Client: An arginine on one of the target's helices meets both chains of my antibody Fv. The target is a DUF2642 domain-containing protein from Saccharibacillus, possibly just one domain of it.

The target sequence is: MERMGQFNRRRGLRREVLGRLYDSWFELAGEPVILTGDEINGEIERKLAYRYLAEKGLLRMSPVGDGSFEVSITVQGIDRIEMTTGENE

The starting design is: VH: EVQLQESGPSLVKPSQTLSLTCSVTGDSITGLYWNWIRKFPGNKLEYMGYILEEDYYNYNPSLKSRISITRDTSKNQYYLQLNSVTTEDTATYYCARSGYLKTLDYWGQGTTLTVSS VL: DVLMTQTPLSLPVSLGDQASISCRSSQSLRYFGGINYLEWYLQKPGQSPKLLIYKASNRASGVPDRFSGSGSGTDFTLKISRVEAEDLGVYYCFQSAHLPFTFGAGTKLELK

Modelled complex:
Amino acid sequence: MERMGQFNRRRGLRREVLGRLYDSWFELAGEPVILTGDEINGEIERKLAYRYLAEKGLLRMSPVGDGSFEVSITVQGIDRIEMTTGENE
Amino acid sequence: EVQLQESGPSLVKPSQTLSLTCSVTGDSITGLYWNWIRKFPGNKLEYMGYILEEDYYNYNPSLKSRISITRDTSKNQYYLQLNSVTTEDTATYYCARSGYLKTLDYWGQGTTLTVSS
Amino acid sequence: DVLMTQTPLSLPVSLGDQASISCRSSQSLRYFGGINYLEWYLQKPGQSPKLLIYKASNRASGVPDRFSGSGSGTDFTLKISRVEAEDLGVYYCFQSAHLPFTFGAGTKLELK
Repeated sequence: MERMGQFNRRRGLRREVLGRLYDSWFELAGEPVILTGDEINGEIERKLAYRYLAEKGLLRMSPVGDGSFEVSITVQGIDRIEMTTGENE
Repeated sequence: EVQLQESGPSLVKPSQTLSLTCSVTGDSITGLYWNWIRKFPGNKLEYMGYILEEDYYNYNPSLKSRISITRDTSKNQYYLQLNSVTTEDTATYYCARSGYLKTLDYWGQGTTLTVSS
Repeated sequence: DVLMTQTPLSLPVSLGDQASISCRSSQSLRYFGGINYLEWYLQKPGQSPKLLIYKASNRASGVPDRFSGSGSGTDFTLKISRVEAEDLGVYYCFQSAHLPFTFGAGTKLELK
């Protein structure tokens, strides 16, 4: 049960991160978001969530020279969010 | 069209546990945030917490370990449990949906709970 | 906790007046991607709160253009260009940039 709870928390965090990028993509008309190094690297579980999503090709991220990152959802990330929204399966 | 409806008791005695249900139609409760908010006498609103996934939730620290928010995706419902209530928990309780940028875009009609001996 | 200070707390008006409500936060509400995490809600008597303005300045679907939101960071304003009877009720600002999320105390828009 504790292991399943950990899996669920990690899934939730990845969905939160990707979902924020999804909503931001449409709010910002396709412009990437600028995220602080604290958002990306300030907590181990969040850092791993961003790394996981990037390795899966669901987001892109690039450092911008001040510890911040330029981050955007990919079309694969968009498809992932739209596939899971409204599902009860 | 998304609709949320709260259900549960209207009266609870001090020290008991409040349990409320939010039934959601027109949307699946997977993939978005499902929130609880309450309005005290005098029109003050307090944000209580949300659930996104099993084991992924956040609670207002003012409620500490008294609060629990859970969901049942097979019934398309989510729940509020508030332990050890006092008369200060008398309020109208709302369930509400938010997207990933946390805007509360659909609210239930509210259910008034009185805590009285 | 982020303190949300609304002024005024009570705003008596005549129909047709312009109304302006201020919301000030104790911390910047610029958060994910530089977006201002500030909403305005209206609660009419006997109803649940309804979204008017999201992310400081965007009108929600079905909200008349006489409502406008402005501001950034810590200082935000809701304006109603010509108050109508259906606009009466309590207006709340809400921040979701910092946990725990917090509401302003509300501004009651009422007929004088």

Consultant: That is Arg20. I mark heavy-chain residues H: and light-chain residues L:, leave the target's unprefixed, and number each chain sequentially, without an antibody scheme. Every structure and binding effect here is a computed estimate, not a measurement.

Client: What consequence does L:Y31F/L:Y54F have for binding?

Consultant: Predicted binding becomes weaker, so the starting design remains the running best. L:Tyr31 in CDR-L1 hydrogen-bonds to Arg20, while the framework's L:Tyr54 grazes Glu27. The variant lacks both hydroxyls and has no reliable pose. Losing the Arg20 bond may matter, but the changes are not separated.

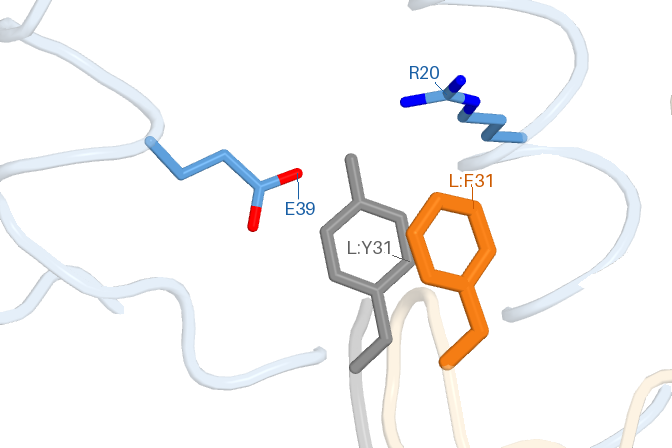
L:Y31F near Arg20 and Glu39, with the old side chain gray, the new one orange and target residues blue. Dashes in these pictures mark polar contacts in a single prediction; only those that persist from model to model count as bonds in the text.

Client: Does H:G31R leave affinity intact?

Consultant: Predicted affinity actually increases, making this the running best. H:Gly31 in CDR-H1 only brushes Arg15, and the arginine finds no lasting target contact, so the contacts don't explain the gain.

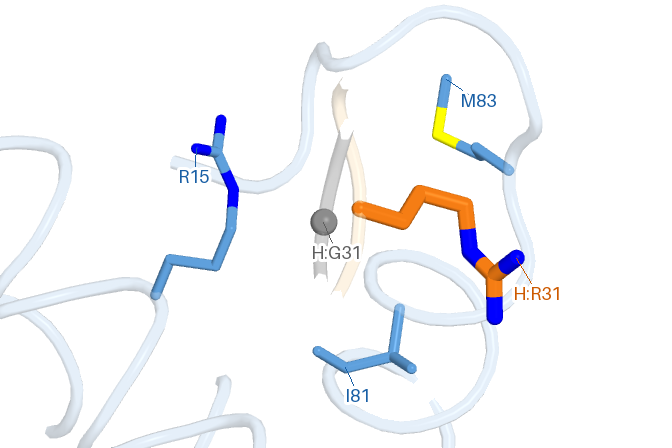
H:G31R with Arg15, Ile81 and Met83.

Client: How would you characterise H:G99Y?

Consultant: Greatly impaired binding is predicted, and the change is dropped. H:Gly99 in CDR-H3 lies just against Asp23, and with tyrosine no dependable pose emerges. Perhaps the ring has no room, or the loop needs glycine's flexibility.

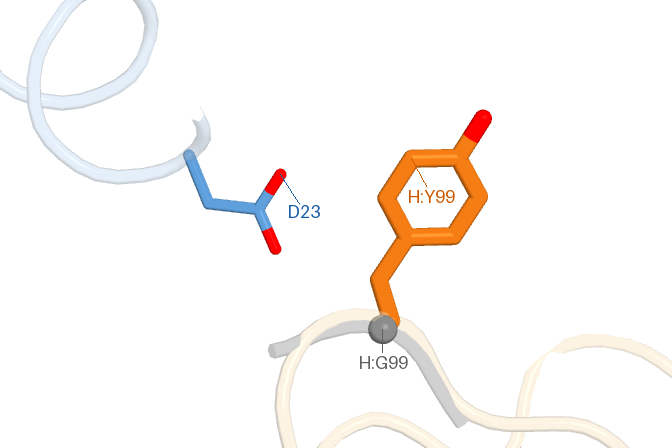
H:G99Y laid onto the earlier pose, beside Asp23.

Client: After H:E53D/H:D55E, does binding go down?

Consultant: Yes, steeply in the prediction, so the running best stands. In CDR-H2, H:Glu53 forms salt bridges with Arg11 and Arg15 and rests on Asn8. H:Asp55 sits against Gly5 and hydrogen-bonds to Asn8. Both charges survive, yet the pose becomes uncertain, suggesting that side-chain length matters.

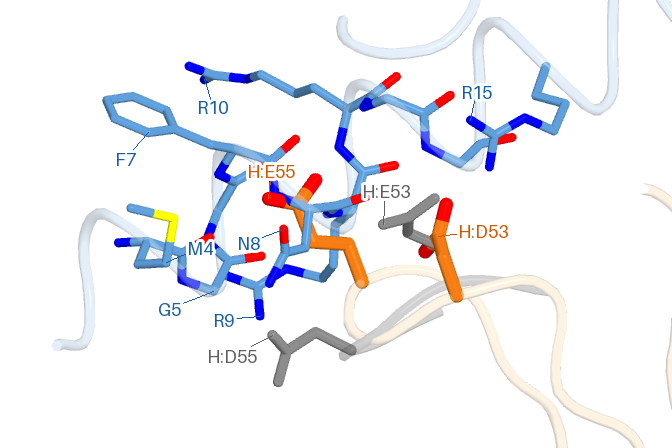
H:E53D/H:D55E laid onto the earlier pose, near Gly5, Asn8, Arg11 and Arg15.

Client: Is binding enhanced by H:E53D alone?

Consultant: No, it is predicted to be greatly diminished, again without a trustworthy pose, and glutamate stays. Aspartate is a methylene shorter and probably cannot reach the arginines as well. This change suffices for a large loss, so the previous variant says little about H:D55E.

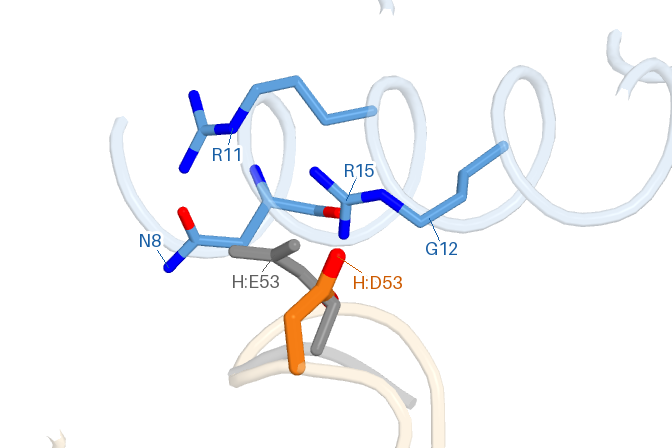
H:E53D laid onto the earlier pose, with Asn8, Arg11, Gly12 and Arg15.

Client: If we swap in L:F32W, does the binder hold on differently?

Consultant: Yes, it is expected to hold better, and becomes the running best. L:Phe32 in CDR-L1 lies against Arg20, Leu21, Val33 and Leu35. Tryptophan keeps these, adds Ser24 and Glu39, and hydrogen-bonds to the target's Tyr50. Its broader ring and NH donor seem to suit this largely hydrophobic patch, although H:Leu52 loses touch with Glu16.

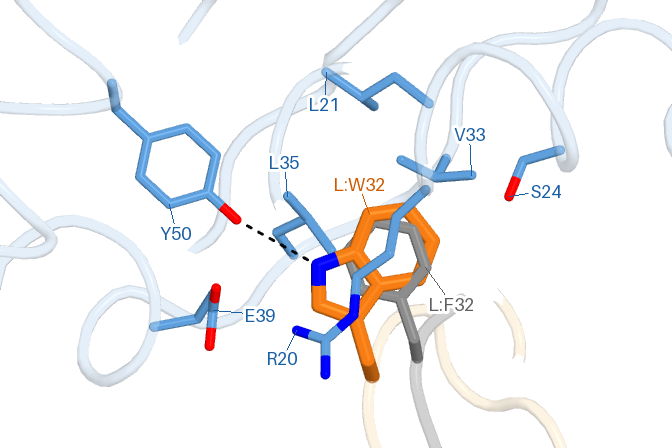
L:F32W among Arg20, Leu21, Ser24, Val33, Leu35, Glu39 and Tyr50.

Client: What does H:D55E/L:W32D do to binding?

Consultant: Predicted binding becomes much weaker, with no credible pose, and neither change is kept. A small acid replaces the tryptophan beside hydrophobic side chains and Glu39, which is plausibly costly. Lengthening H:Asp55 could also upset its bond to Asn8, so the blame cannot be divided.

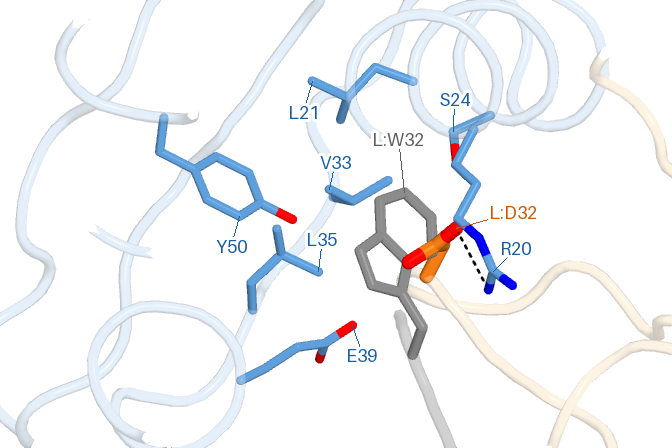
L:W32D with Arg20, Leu21, Val33, Leu35, Glu39 and Tyr50.

Client: Is affinity preserved with H:Y50S?

Consultant: No, computed affinity drops, so tyrosine stays. Neither residue at this CDR-H2 position steadily contacts the target, yet the pose moves. H:Tyr56 picks up Asn8, Arg11 and Arg15, while the hydrogen bonds from H:Tyr33 to Glu16 and H:Asp55 to Asn8 disappear. The ring may brace the residues that do make contact.

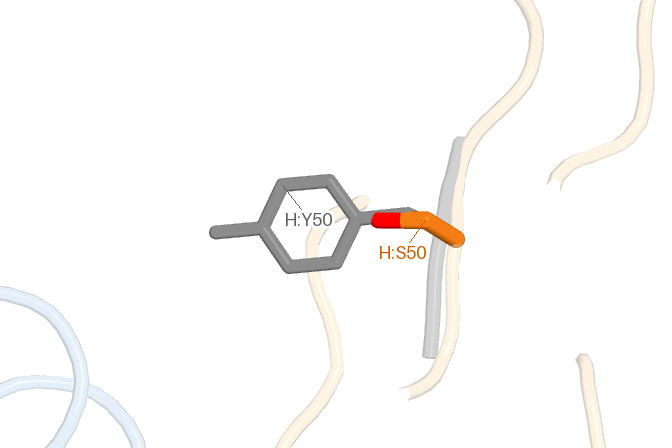
H:Y50S, with the old binder laid onto the new pose and no target residue close enough to draw.

Client: Characterise the outcome of H:D55T/L:Y54E.

Consultant: Binding is predicted to be impaired, and the running best is unchanged. Threonine still touches Asn8 but gives up the hydrogen bond and Gly5. The new L:Glu54 puts negative charge near Glu27, and H:Glu53 loses its bridge to Arg11. Either change could be responsible.

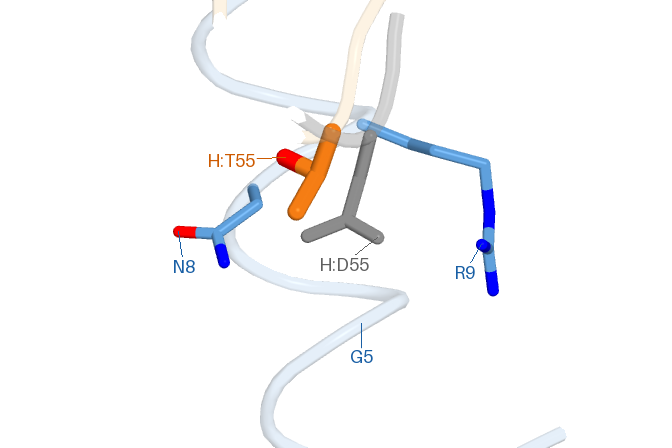
H:D55T beside Gly5, Asn8 and Arg9.

Client: Does binding fall after H:Y50L?

Consultant: Yes, the prediction has it falling, so this is set aside. Leucine makes no steady target contact either, and the binder shifts again. H:Tyr56 and H:Tyr57 gain contact with Asn8, but H:Tyr33 loses its Glu16 bond and H:Glu53 its Arg11 bridge. Hydrophobicity alone apparently cannot replace tyrosine's support.

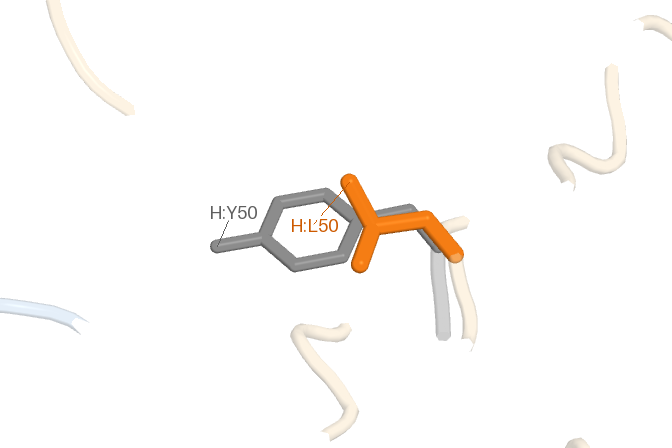
H:Y50L, with the old binder laid onto the new pose and no target residue within drawing range.

Client: Does H:E54P/L:G33A enhance binding?

Consultant: Yes, modelled binding is enhanced, and both changes enter the running best. H:Glu54 in CDR-H2 has no stable contact, while proline skims Asn8. In CDR-L1, L:Gly33 grazes Ile34 and Leu35, whereas alanine's methyl settles on Val33. Both changes may stiffen their loops, but neither can be credited alone.

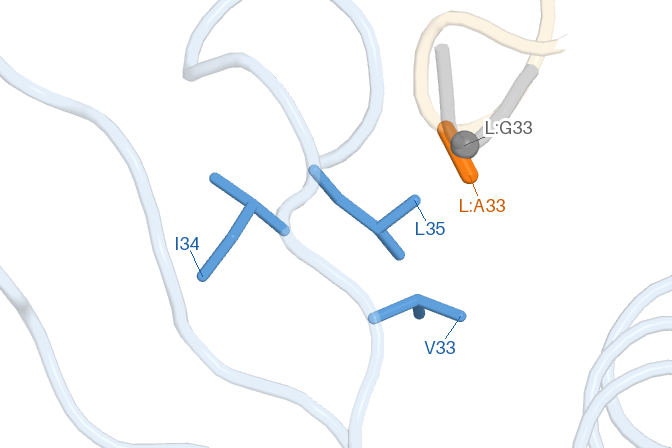
L:G33A with Val33, Ile34 and Leu35.

Client: With H:L52G/H:L101M, does the binder grip any differently?

Consultant: Yes, it is predicted to lose much of its hold, so both leucines stay. H:Leu52 in CDR-H2 covers Gly12, and H:Leu101 in CDR-H3 lies on Arg20 and Asp23. Neither replacement keeps a steady contact, the pose shifts, and H:Tyr33 leaves Glu16. Branched leucines may fit the helix more snugly, though their separate contributions are unknown.

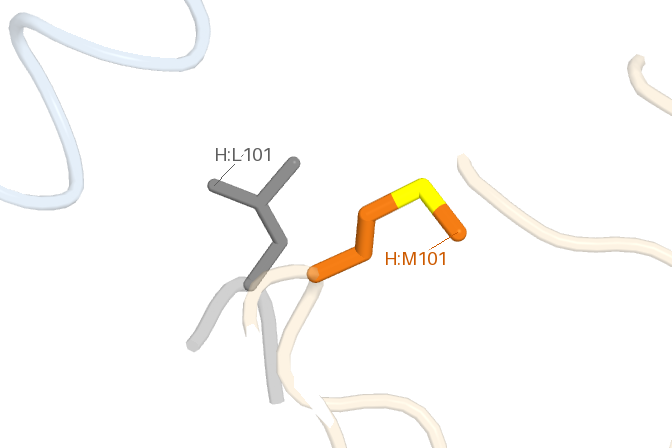
H:L101M, with the old binder laid onto the new pose and no target residue near enough to show.

Client: What follows for binding from L:Y31L/L:W32F?

Consultant: Predicted binding becomes far weaker, and both are discarded. Leucine cannot make L:Tyr31's hydrogen bond to Arg20. Phenylalanine retains Arg20, Leu21 and Leu35 but loses Ser24, Val33 and Glu39. That fits the earlier preference for tryptophan, although the missing tyrosine may contribute too.

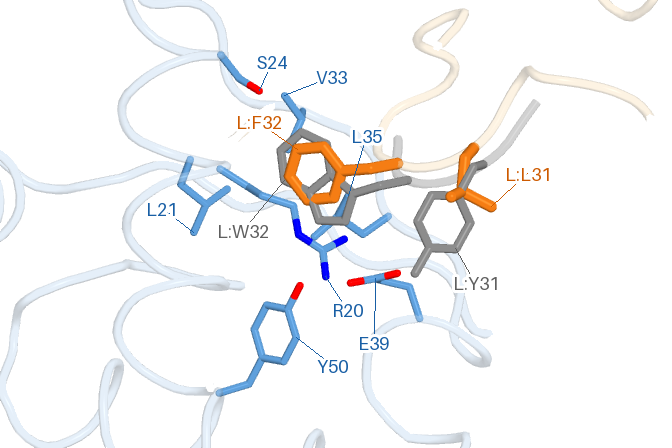
L:Y31L/L:W32F near Arg20, Leu21, Ser24, Val33, Leu35 and Glu39.

Client: Does affinity stay intact with H:D55R?

Consultant: No, predicted affinity drops sharply, and aspartate stays. Arginine gives up Gly5 and Asn8 and brings positive charge close to Arg11, which probably repels it. Farther away, H:Tyr100 trades Arg20 for Ile81, and L:Ala33 comes off Val33.

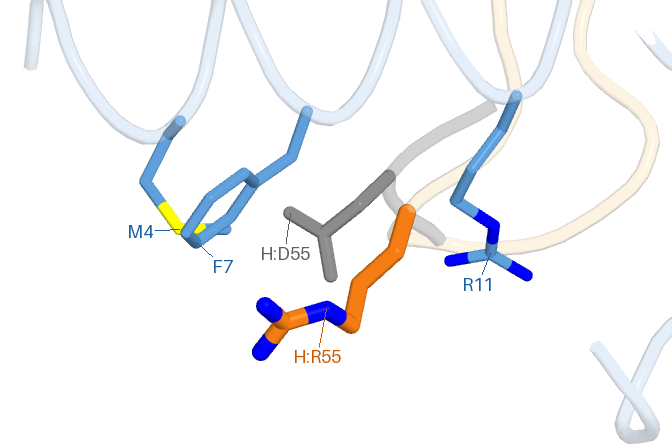
H:D55R, with the old binder laid onto the new pose, near Met4, Phe7 and Arg11.

Client: How would you describe the outcome of H:T30P/H:Y33F?

Consultant: Improved binding is predicted, and this becomes the running best. In CDR-H1, proline gives up threonine's faint contacts with Arg15 and Thr85, while phenylalanine rests on Glu16 without tyrosine's hydrogen bond. H:Leu52 gains Arg15 and H:Tyr100 gains Glu16, though H:Arg31 now sits near Arg15's like charge. Better packing or a stiffer loop may compensate, but neither change is isolated.

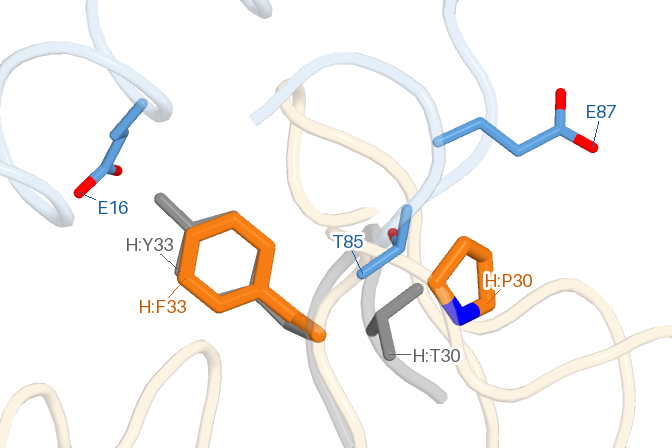
H:T30P/H:Y33F with Glu16, Thr85 and Glu87.

Client: After H:R31H/H:Y100D, is binding going down?

Consultant: Yes, a long way in the prediction, so neither is kept. H:Tyr100 in CDR-H3 stretches along Arg15, Glu16, Gly19, Arg20 and Asp23, its backbone hydrogen-bonding to Asp23. Aspartate offers only a salt bridge to Arg15. Histidine removes the like-charge pairing and bonds to Arg15 and the backbone of Gly86 and Glu87, but the pose shifts. These polar gains seemingly cannot make up for the lost packing.

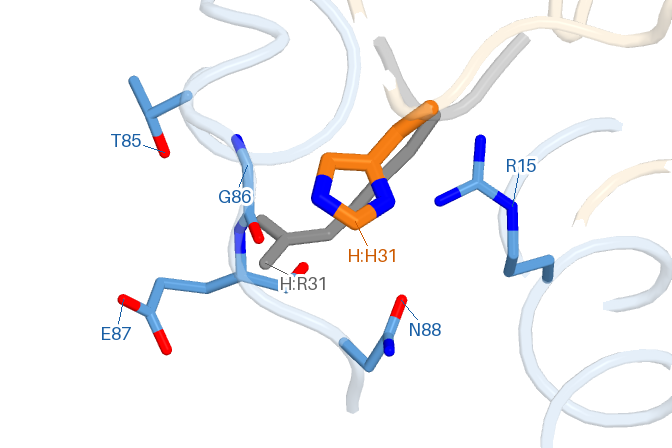
H:R31H, with the old binder laid onto the new pose, near Arg15, Gly86 and Glu87.

Client: Is binding enhanced by H:D55T alone?

Consultant: No, predicted binding is diminished, and the running best stands. Threonine again touches Asn8 without the hydrogen bond or the Gly5 contact. H:Pro30 gains a backbone bond to Arg15, but H:Leu52 leaves Gly12 and H:Tyr56 leaves Arg9. A short acid seems the better fit here.

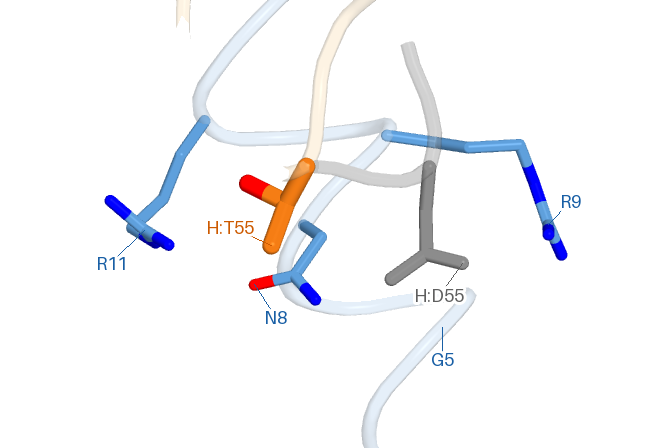
H:D55T with Gly5, Asn8, Arg9 and Arg11.

Client: Which design comes out best overall?

Consultant: The one carrying H:T30P/H:G31R/H:Y33F/H:E54P/L:F32W/L:G33A. It is predicted to bind far better than the start, with a confidently modelled interface.

Its sequence is: VH: EVQLQESGPSLVKPSQTLSLTCSVTGDSIPRLFWNWIRKFPGNKLEYMGYILEPDYYNYNPSLKSRISITRDTSKNQYYLQLNSVTTEDTATYYCARSGYLKTLDYWGQGTTLTVSS VL: DVLMTQTPLSLPVSLGDQASISCRSSQSLRYWAGINYLEWYLQKPGQSPKLLIYKASNRASGVPDRFSGSGSGTDFTLKISRVEAEDLGVYYCFQSAHLPFTFGAGTKLELK

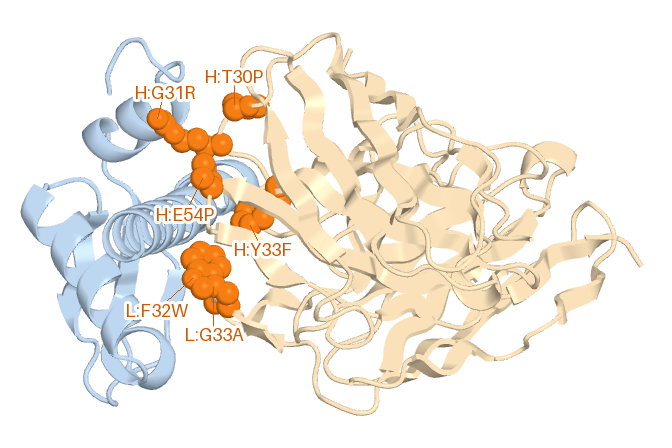
The final complex, with the target pale blue, the binder pale orange and side chains that differ from the start as orange spheres.

Client: What does this target want from a binder?

Consultant: The predictions favor aromatic and branched side chains along the helix: H:Leu52 on Gly12 and Arg15, H:Tyr56 from Arg9 to Glu16, H:Phe33 on Glu16, and H:Tyr100 and H:Leu101 reaching Arg20 and Asp23. The patch around Leu21, Val33 and Leu35 suits a large ring, L:Trp32, with little L:Ala33 beside it.

The favored polar partners are L:Tyr31 for Arg20, H:Asp55 for Asn8, and H:Tyr56 and H:Lys102 for Glu16. Glutamate is preferred to aspartate at H:53, although its salt bridges are not among the final design's steady contacts. H:Tyr50 and H:Arg31 are also favored, for reasons direct contacts don't settle.

The predictions argue against bulk at H:Gly99, a shorter acid at H:53, and threonine or arginine at H:55. Less certainly, since those changes come paired with others, they discourage trading the rings of L:Trp32 or H:Tyr100 for small acids.